# Reshaping a nanobody against a PRC-barrel protein

The target is a PRC-barrel domain containing protein from Bradyrhizobium, possibly just one domain of it: MQLVKHRAIVILREHVQAEAELVGRAAVLTDGTAGTVDGVFLDESHGLRISIRGHIGKWPISTIRMLQQ

The starting binder is a nanobody (VHH): QVQLVESGGGLVQAGGSLRLSCAASRRIFDDYNTAWFRQAPGKEREFVAKIYTLGDVTTYGDSVKGRFTISRDNAEYLVYLQMDSLKPEDTAVYYCAASRGVGGDRNPRYYDYWGQGTQVTVSS

Backbone model:
């Protein structure tokens, strides 16, 4: 039990760090949607999902065509 | 029913410190993750800090990292924001907010509950 909880905390920390690094970057998606990443989420079906400023949807990271640093 | 209430705002000189508190109902405190946002006049709400109930994992906005510390008091159902090395640009209304799940830390639109805000003014 303690090892499992520790692993969950590590996963959470990695997600928190990834969101901190990805938010603010410009992205262009395969459907033509373009804009600034404003959130990062975990989804069972798609892994990392992102949200784009000014848009309601969340997109799987696999639909990103271009991601500016 | 009031879900989140901020307190501890006030006037402080640059370089000073202030601690804000966010009081939450037990249900919100136990089931939700808590964040602080701030808003200066004419500006959008800016993410300040978030703490997750799991492992007290924290994340901070770039402008406050190293100066501000978010923490939880499980006995009192309080979330604190310790603000050290305050600057005039930290002047804002500070809001606590609560959300469920993982992610969307930095965007106000993903938060379900909001307090009414407490004013922090940092004089030069």
């Amino acid at each position: 039990m303690q090892l499992v909880k520790h692993r969950a905390i590590v996963i959470l920390r990695e997600h928190v760090q990834a969101e901190a690094e990805l938010v603010g970057r410009a992205a262009v998606l395969t459907d033509g949607t373009a804009g600034t990443v404003d959130g990062v989420f975990l989804d069972e079906s798609h892994g990392l999902r992102i949200s784009i400023r000014g848009h309601i949807g969340k997109w799987p990271i696999s639909t990103i065509r271009m991601l500016q640093q | 029913q009031v879900q989140l209430v901020e307190s501890g705002g006030g006037l402080v000189q640059a370089g000073g410190s202030l601690r804000l508190s966010c009081a939450a109902s037990r249900r919100i405190f136990d089931d939700y993750n808590t964040a602080w946002f701030r808003q200066a006049p004419g500006k959008e709400r800016e993410f300040v800090a978030k703490i997750y109930t799991l492992g007290d994992v924290t994340t901070y906005g770039d402008s406050v990292k190293g100066r501000f510390t978010i923490s939880r008091d499980n006995a009192e159902y309080l979330v604190y924001l310790q603000m050290d090395s305050l600057k005039p640009e930290d002047t804002a209304v500070y809001y606590c907010a609560a959300s469920r799940g993982v992610g969307g830390d930095r965007n106000p639109r993903y938060y379900d509950y909001w307090g009414q805000g407490t004013q922090v003014t940092v004089s030069s």

The site has a helical part, including target A8, I9, L12, R13, H15, V16 and E19, and a strand part, including target D38 through L42. The binder's CDR2 loop rests on the helical surface through Y52, L54, V57 and T59, while its CDR3 loop spans both parts. Numbering is sequential along each chain and follows no antibody scheme.

Every structure and binding effect here is computed, not measured. Each variant is built on the running best and compared with it.

## 1. L54Y, G55L, G103P and Y110S

Combining L54Y, G55L, G103P and Y110S gives a large predicted loss. The variant cannot be placed reliably on the target, so only the old contacts offer clues. Binder L54 lay against target K5, A8, I9 and L12, while binder Y110 touched target F41 and hydrogen-bonded to target S51. Both glycines only grazed the surface. Any of these substitutions could be responsible, and the starting design stays.

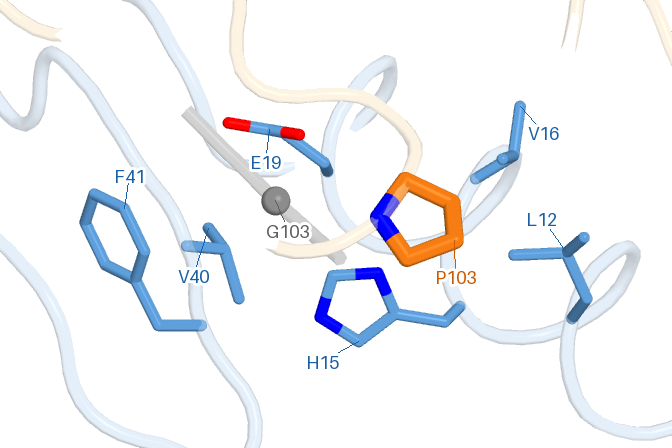
G103P, with the variant overlaid on the earlier pose near target H15, E19, V40 and F41, shows the old side chain in gray, the new in orange and the target in blue. Only one of the repeated predictions is pictured each time, with dashes for its possible hydrogen bonds; the description keeps to bonds found in a majority of the models.

## 2. V102W

V102W, in CDR3, outperforms the starting design in silico. The valine touched target L12 and H15, and the tryptophan keeps both while also reaching target I11. Its broad ring plausibly shields more of this largely hydrophobic helical patch from water. The variant becomes the running best.

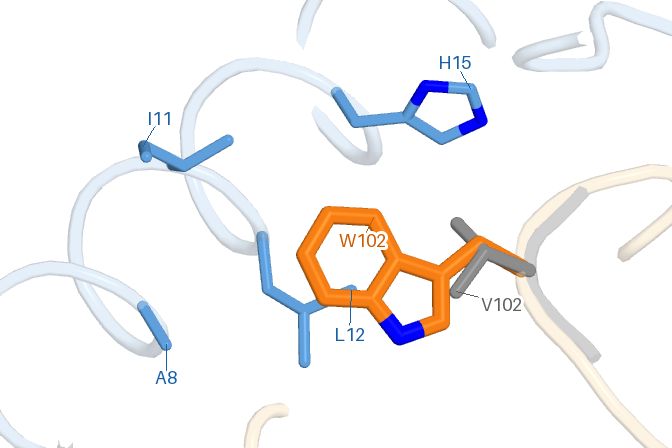
V102W beside target A8, I11, L12 and H15.

## 3. G103D

With G103D, predicted binding is about the same. Where the glycine made only glancing contact, the aspartate rests on target F41 and hydrogen-bonds to the backbone of target L42. Other contacts shift: binder G104 loses its backbone hydrogen bond to target E19, and binder R109 its salt bridge to target D38. The gains and losses may cancel, and the running best is unchanged.

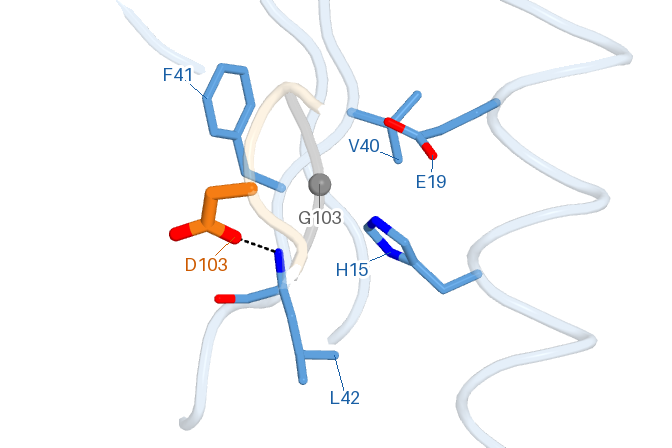
G103D among target H15, E19, V40, F41 and L42.

## 4. T59V

The CDR2 substitution T59V is neutral in silico. Valine resembles threonine with a methyl in place of the hydroxyl, and both sit against target V16. Elsewhere, the backbone hydrogen bond between binder G104 and target V40 drops out. A greasier side chain brings no evident net benefit, so the threonine stays.

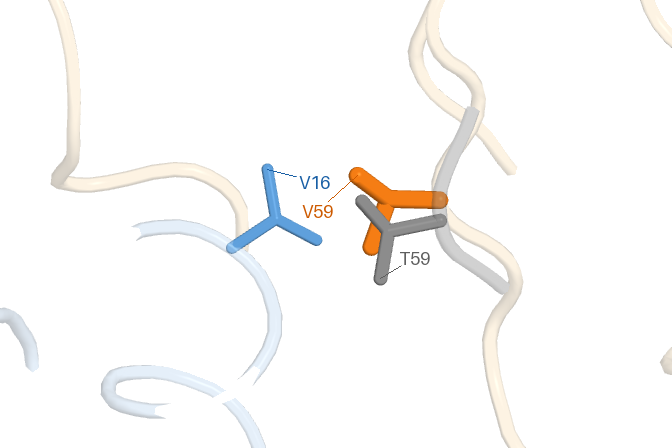
T59V next to target V16.

## 5. D56G

D56G makes no appreciable difference to the prediction. Neither aspartate nor glycine holds a lasting contact with the target from this CDR2 position, which may be why removing the charge matters so little. The variant is set aside.

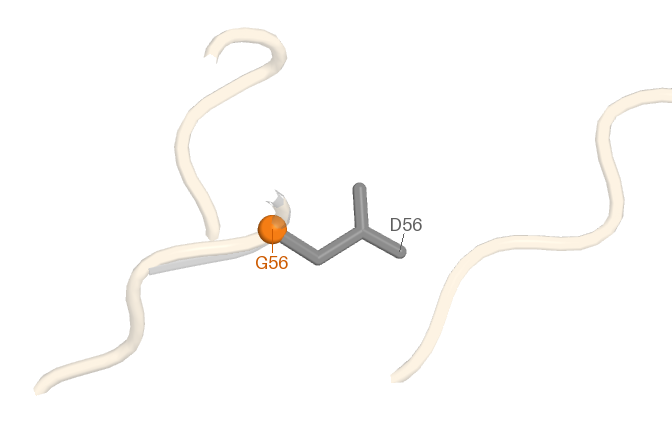
D56G, with no target residue near enough to draw.

## 6. D105N

D105N is expected to hurt binding and is not kept. The aspartate sat close to target E19, another negative charge. Asparagine removes that repulsion and adds a hydrogen bond to the same glutamate, which looks attractive locally.

However, binder L54 loses target K5, binder G104 its hydrogen bond to target E19, and binder R109 its salt bridge to target D38. The latter two also vanished with G103D at no net cost, so the contacts do not fully explain this result.

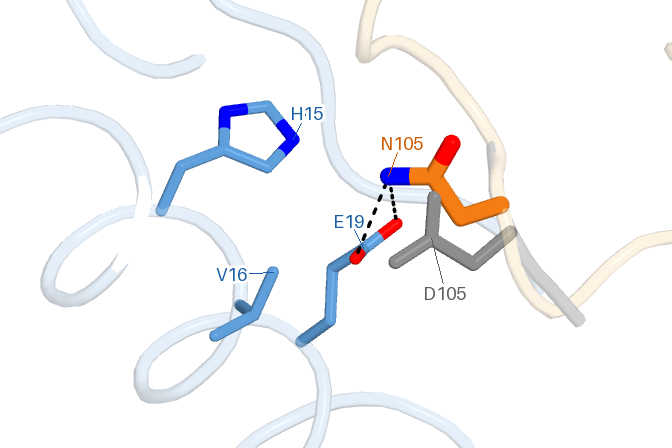
D105N alongside target H15, V16 and E19.

## 7. L54S

On its own, L54S causes a large predicted loss. The leucine covered target K5, A8, I9 and L12, whereas the serine variant has no dependable bound structure. A small polar side chain probably cannot replace leucine on this mostly nonpolar surface, which suggests that binder L54 is an anchor. It stays in place.

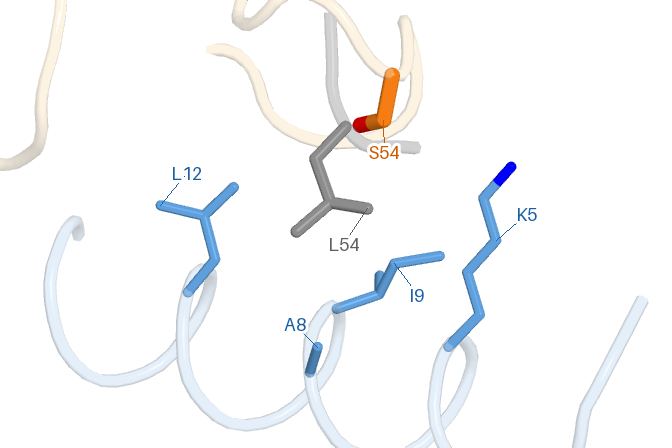
L54S, superimposed on the earlier pose, with target K5, A8, I9 and L12.

## 8. W102I, G103D, D105L and N107L

Together, W102I, G103D, D105L and N107L deliver a predicted gain. Binder position 102 trades its helical contacts for target L42. Binder D103 lies against target F41 and L42, hydrogen-bonding to the latter's backbone. Binder L107 gives up the asparagine's hydrogen bond to target D38 but rests on both D38 and G39.

Binder L105 only brushes target E19, which now forms a salt bridge with binder K50, perhaps because the nearby negative charge is gone. No single substitution can take the credit, and all four enter the running best.

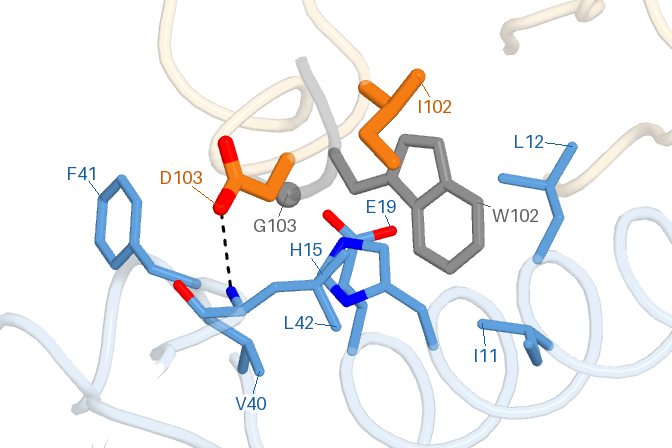
W102I and G103D with target L12, H15, F41 and L42 among the surrounding residues.

## 9. D103Y and R106H

The pair D103Y and R106H underperforms badly in silico. The tyrosine touches target H15, F41 and L42 but lacks the aspartate's hydrogen bond to the L42 backbone. The histidine keeps the arginine's contacts with target E19 and V23. Meanwhile, binder I102 loses target L42, and binder G104 its backbone bond to target V40. A looser hold on the strand may be the cause, though the two substitutions cannot be separated. Both are dropped.

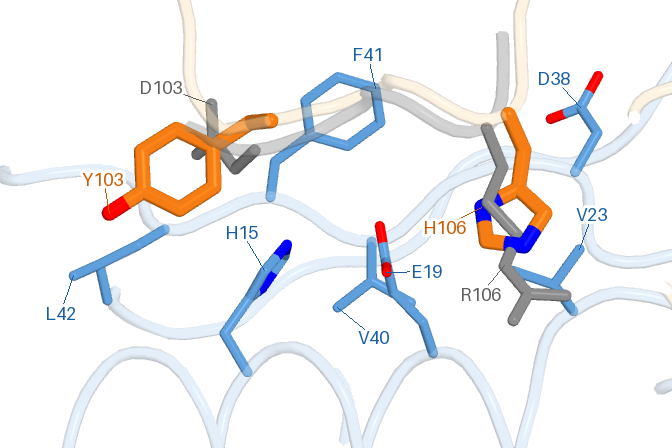
D103Y and R106H near target H15, E19, V23, F41 and L42.

## 10. G104F and R106Y

A large predicted loss follows from G104F with R106Y, and neither is kept. Binder G104 had bonded backbone to backbone with target V40, and binder R106 had leaned on target E19 and V23. No trustworthy arrangement emerges for the variant. Glycine lets backbones approach closely, so a phenyl ring may simply not fit, although the tyrosine could also contribute.

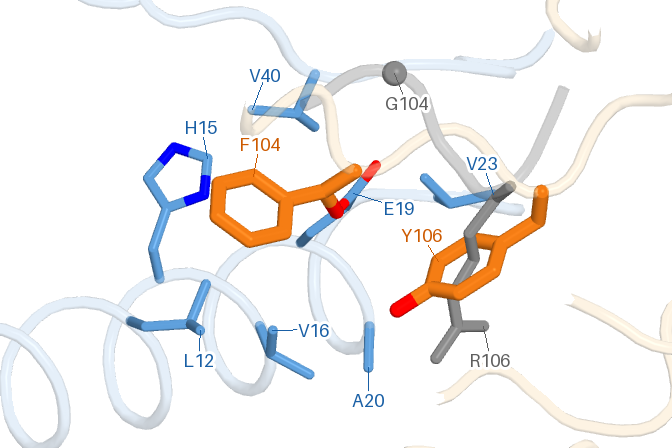
G104F and R106Y with target H15, E19, V23 and V40.

## 11. V57F

Back in CDR2, V57F is expected to hurt considerably. Phenylalanine retains the valine's contacts with target L12 and R13 and adds target V16, while binder R106 gains a salt bridge to target E19. These contacts do not account for the outcome. The ring may be awkward to accommodate, but that is conjecture. The valine stays.

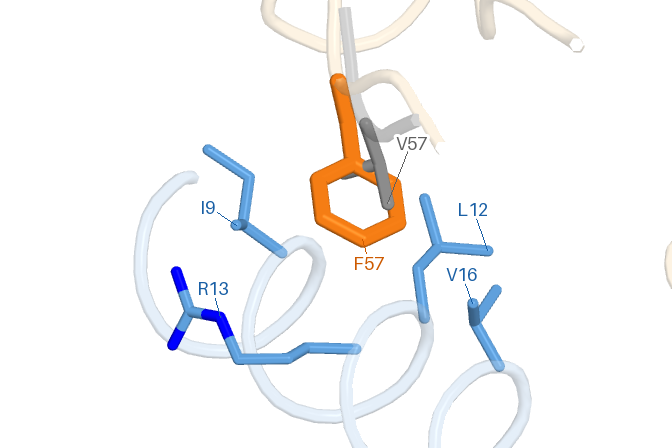
V57F beside target I9, L12, R13 and V16.

## 12. Y52P, V57I, L105M and L107W

The variant carrying Y52P, V57I, L105M and L107W underperforms the running best by a wide margin in silico and is discarded. Its position on the target is too uncertain to read contacts from. Previously, binder Y52 and V57 shared target L12, binder L105 skimmed target E19, and binder L107 covered target D38 and G39. Proline could distort CDR2, or tryptophan could crowd the strand, but neither idea is tested alone.

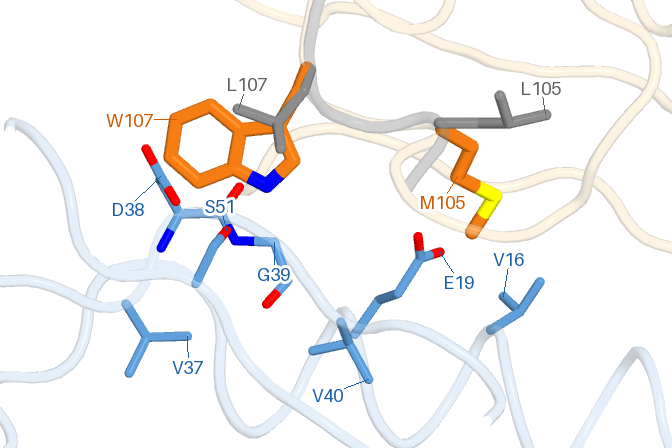
L107W and L105M, overlaid on the earlier pose, near target E19, D38, G39 and V40.

## 13. D56G and T59G

Pairing D56G with T59G yields a predicted gain, and both are carried forward. Binder position 56 still has no steady partner, and G59 barely reaches target V16, where the threonine had rested. Binder I102 picks up target L12, while binder Y52 loses target V16 and binder R106 loses target V23.

D56G was neutral in an earlier background, which hints at a role for T59G or for the combination. The glycines may let the binder settle differently, but the contacts offer no clear explanation.

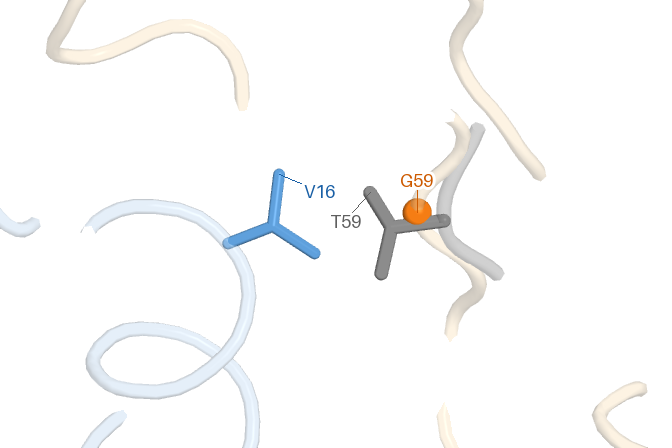
T59G next to target V16.

## 14. R106N

R106N brings a predicted loss, so the arginine stays. It lay against target E19, whereas the shorter asparagine only skims target E19, V23 and D38. Neighboring binder L107 also loses target G39. Contacts gained elsewhere, including binder Y52 with target V16 and binder D103 with target L42, apparently do not compensate.

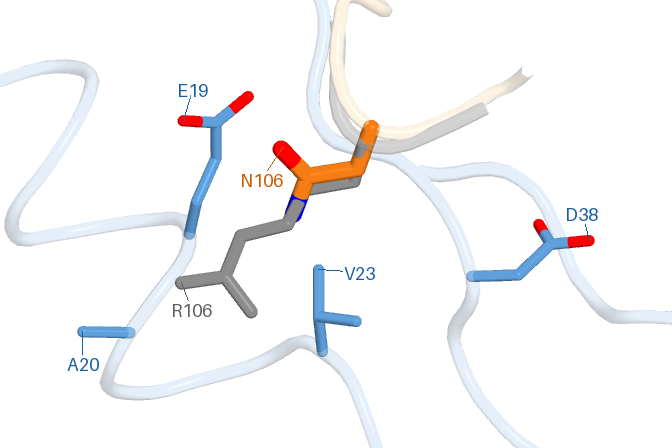
R106N among target E19, A20, V23 and D38.

## 15. G104Q, R106I, L107H and Y110M

G104Q, R106I, L107H and Y110M are together expected to hurt greatly. Binder Q104 hydrogen-bonds to the backbone of target V40 and touches target F41, but the glycine's backbone-to-backbone pairing is gone. Binder I106 meets target E19 and V23, and binder H107 swaps the leucine's packing for a hydrogen bond to the target D38 backbone.

Binder M110 loses the tyrosine's hold on target F41, and binder I102 leaves target L12 and L42. The new polar contacts seem a poor trade, though blame cannot be assigned individually. None of these substitutions is kept.

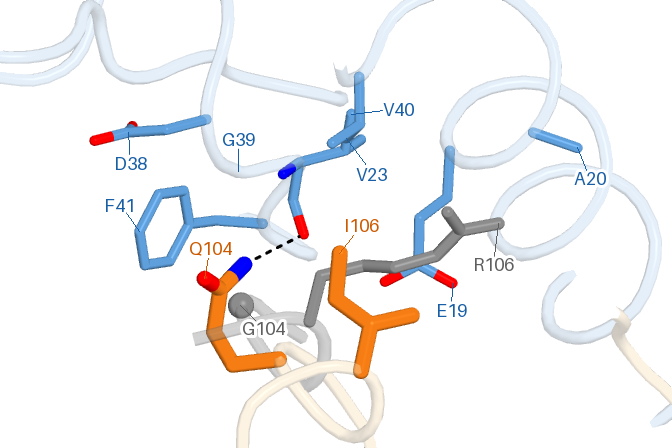
G104Q and R106I with target E19, V23, V40 and F41.

## 16. R106K

R106K underperforms in silico and is not adopted. Lysine preserves the positive charge and the contact with target E19, and it adds target V23. Yet binder L107 loses target G39, just as it did with R106N. Charge alone seems insufficient here, and arginine's particular shape may help position this stretch of CDR3.

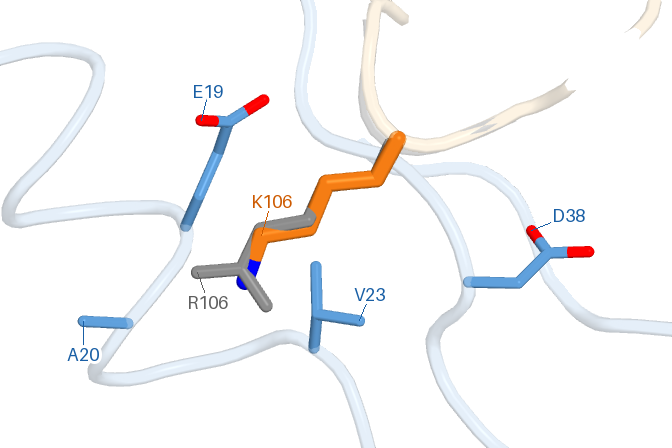
R106K beside target E19, A20, V23 and D38.

## The final design

The overall best is variant 13: QVQLVESGGGLVQAGGSLRLSCAASRRIFDDYNTAWFRQAPGKEREFVAKIYTLGGVTGYGDSVKGRFTISRDNAEYLVYLQMDSLKPEDTAVYYCAASRGIDGLRLPRYYDYWGQGTQVTVSS

It differs from the start by D56G, T59G, V102I, G103D, D105L and N107L. It far outperforms the starting design in silico, and its interface is predicted with confidence.

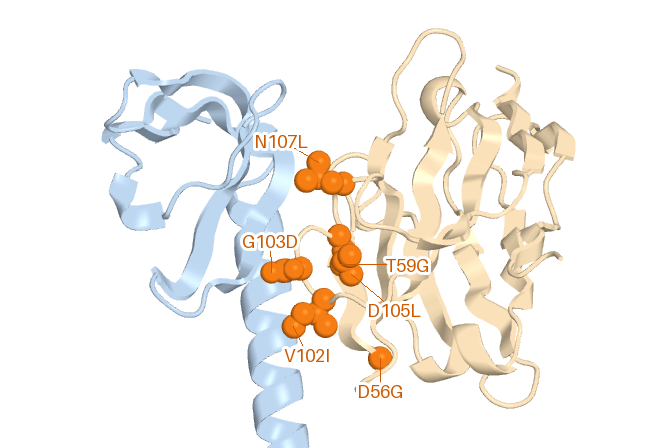
The whole final complex, with the target in pale blue, the binder in pale orange and side chains that differ from the start as orange spheres.

## What this target wants from a binder

On the helical side, the predictions favor a hydrophobic cluster around target L12, formed by binder Y52, L54, V57 and I102. The clearest preferences are leucine over serine at 54 and valine over phenylalanine at 57. Position 102 suits nonpolar side chains larger than valine: tryptophan gives a predicted gain alone, and isoleucine belongs to a favored combination.

Along the strand, the favored design pairs the backbone of binder G104 with target V40 and uses binder D103 to hydrogen-bond to the target L42 backbone. Binder L107 covers target D38 and G39, and the aromatic binder Y110 meets target F41. Around target E19, the predictions favor a salt bridge from binder K50, arginine at binder 106 and, in combination, leucine at binder 105. Glycines at binder 56 and 59 are favored as a pair.

The predictions argue against asparagine at binder 105 and against replacing binder R106, even with lysine. Replacing binder Y52, G104 or Y110 also looks risky, though that evidence comes only from combined substitutions. Extra contacts alone are a poor guide: the favored designs keep both the hydrophobic cover on the helical surface and the backbone pairing with the strand.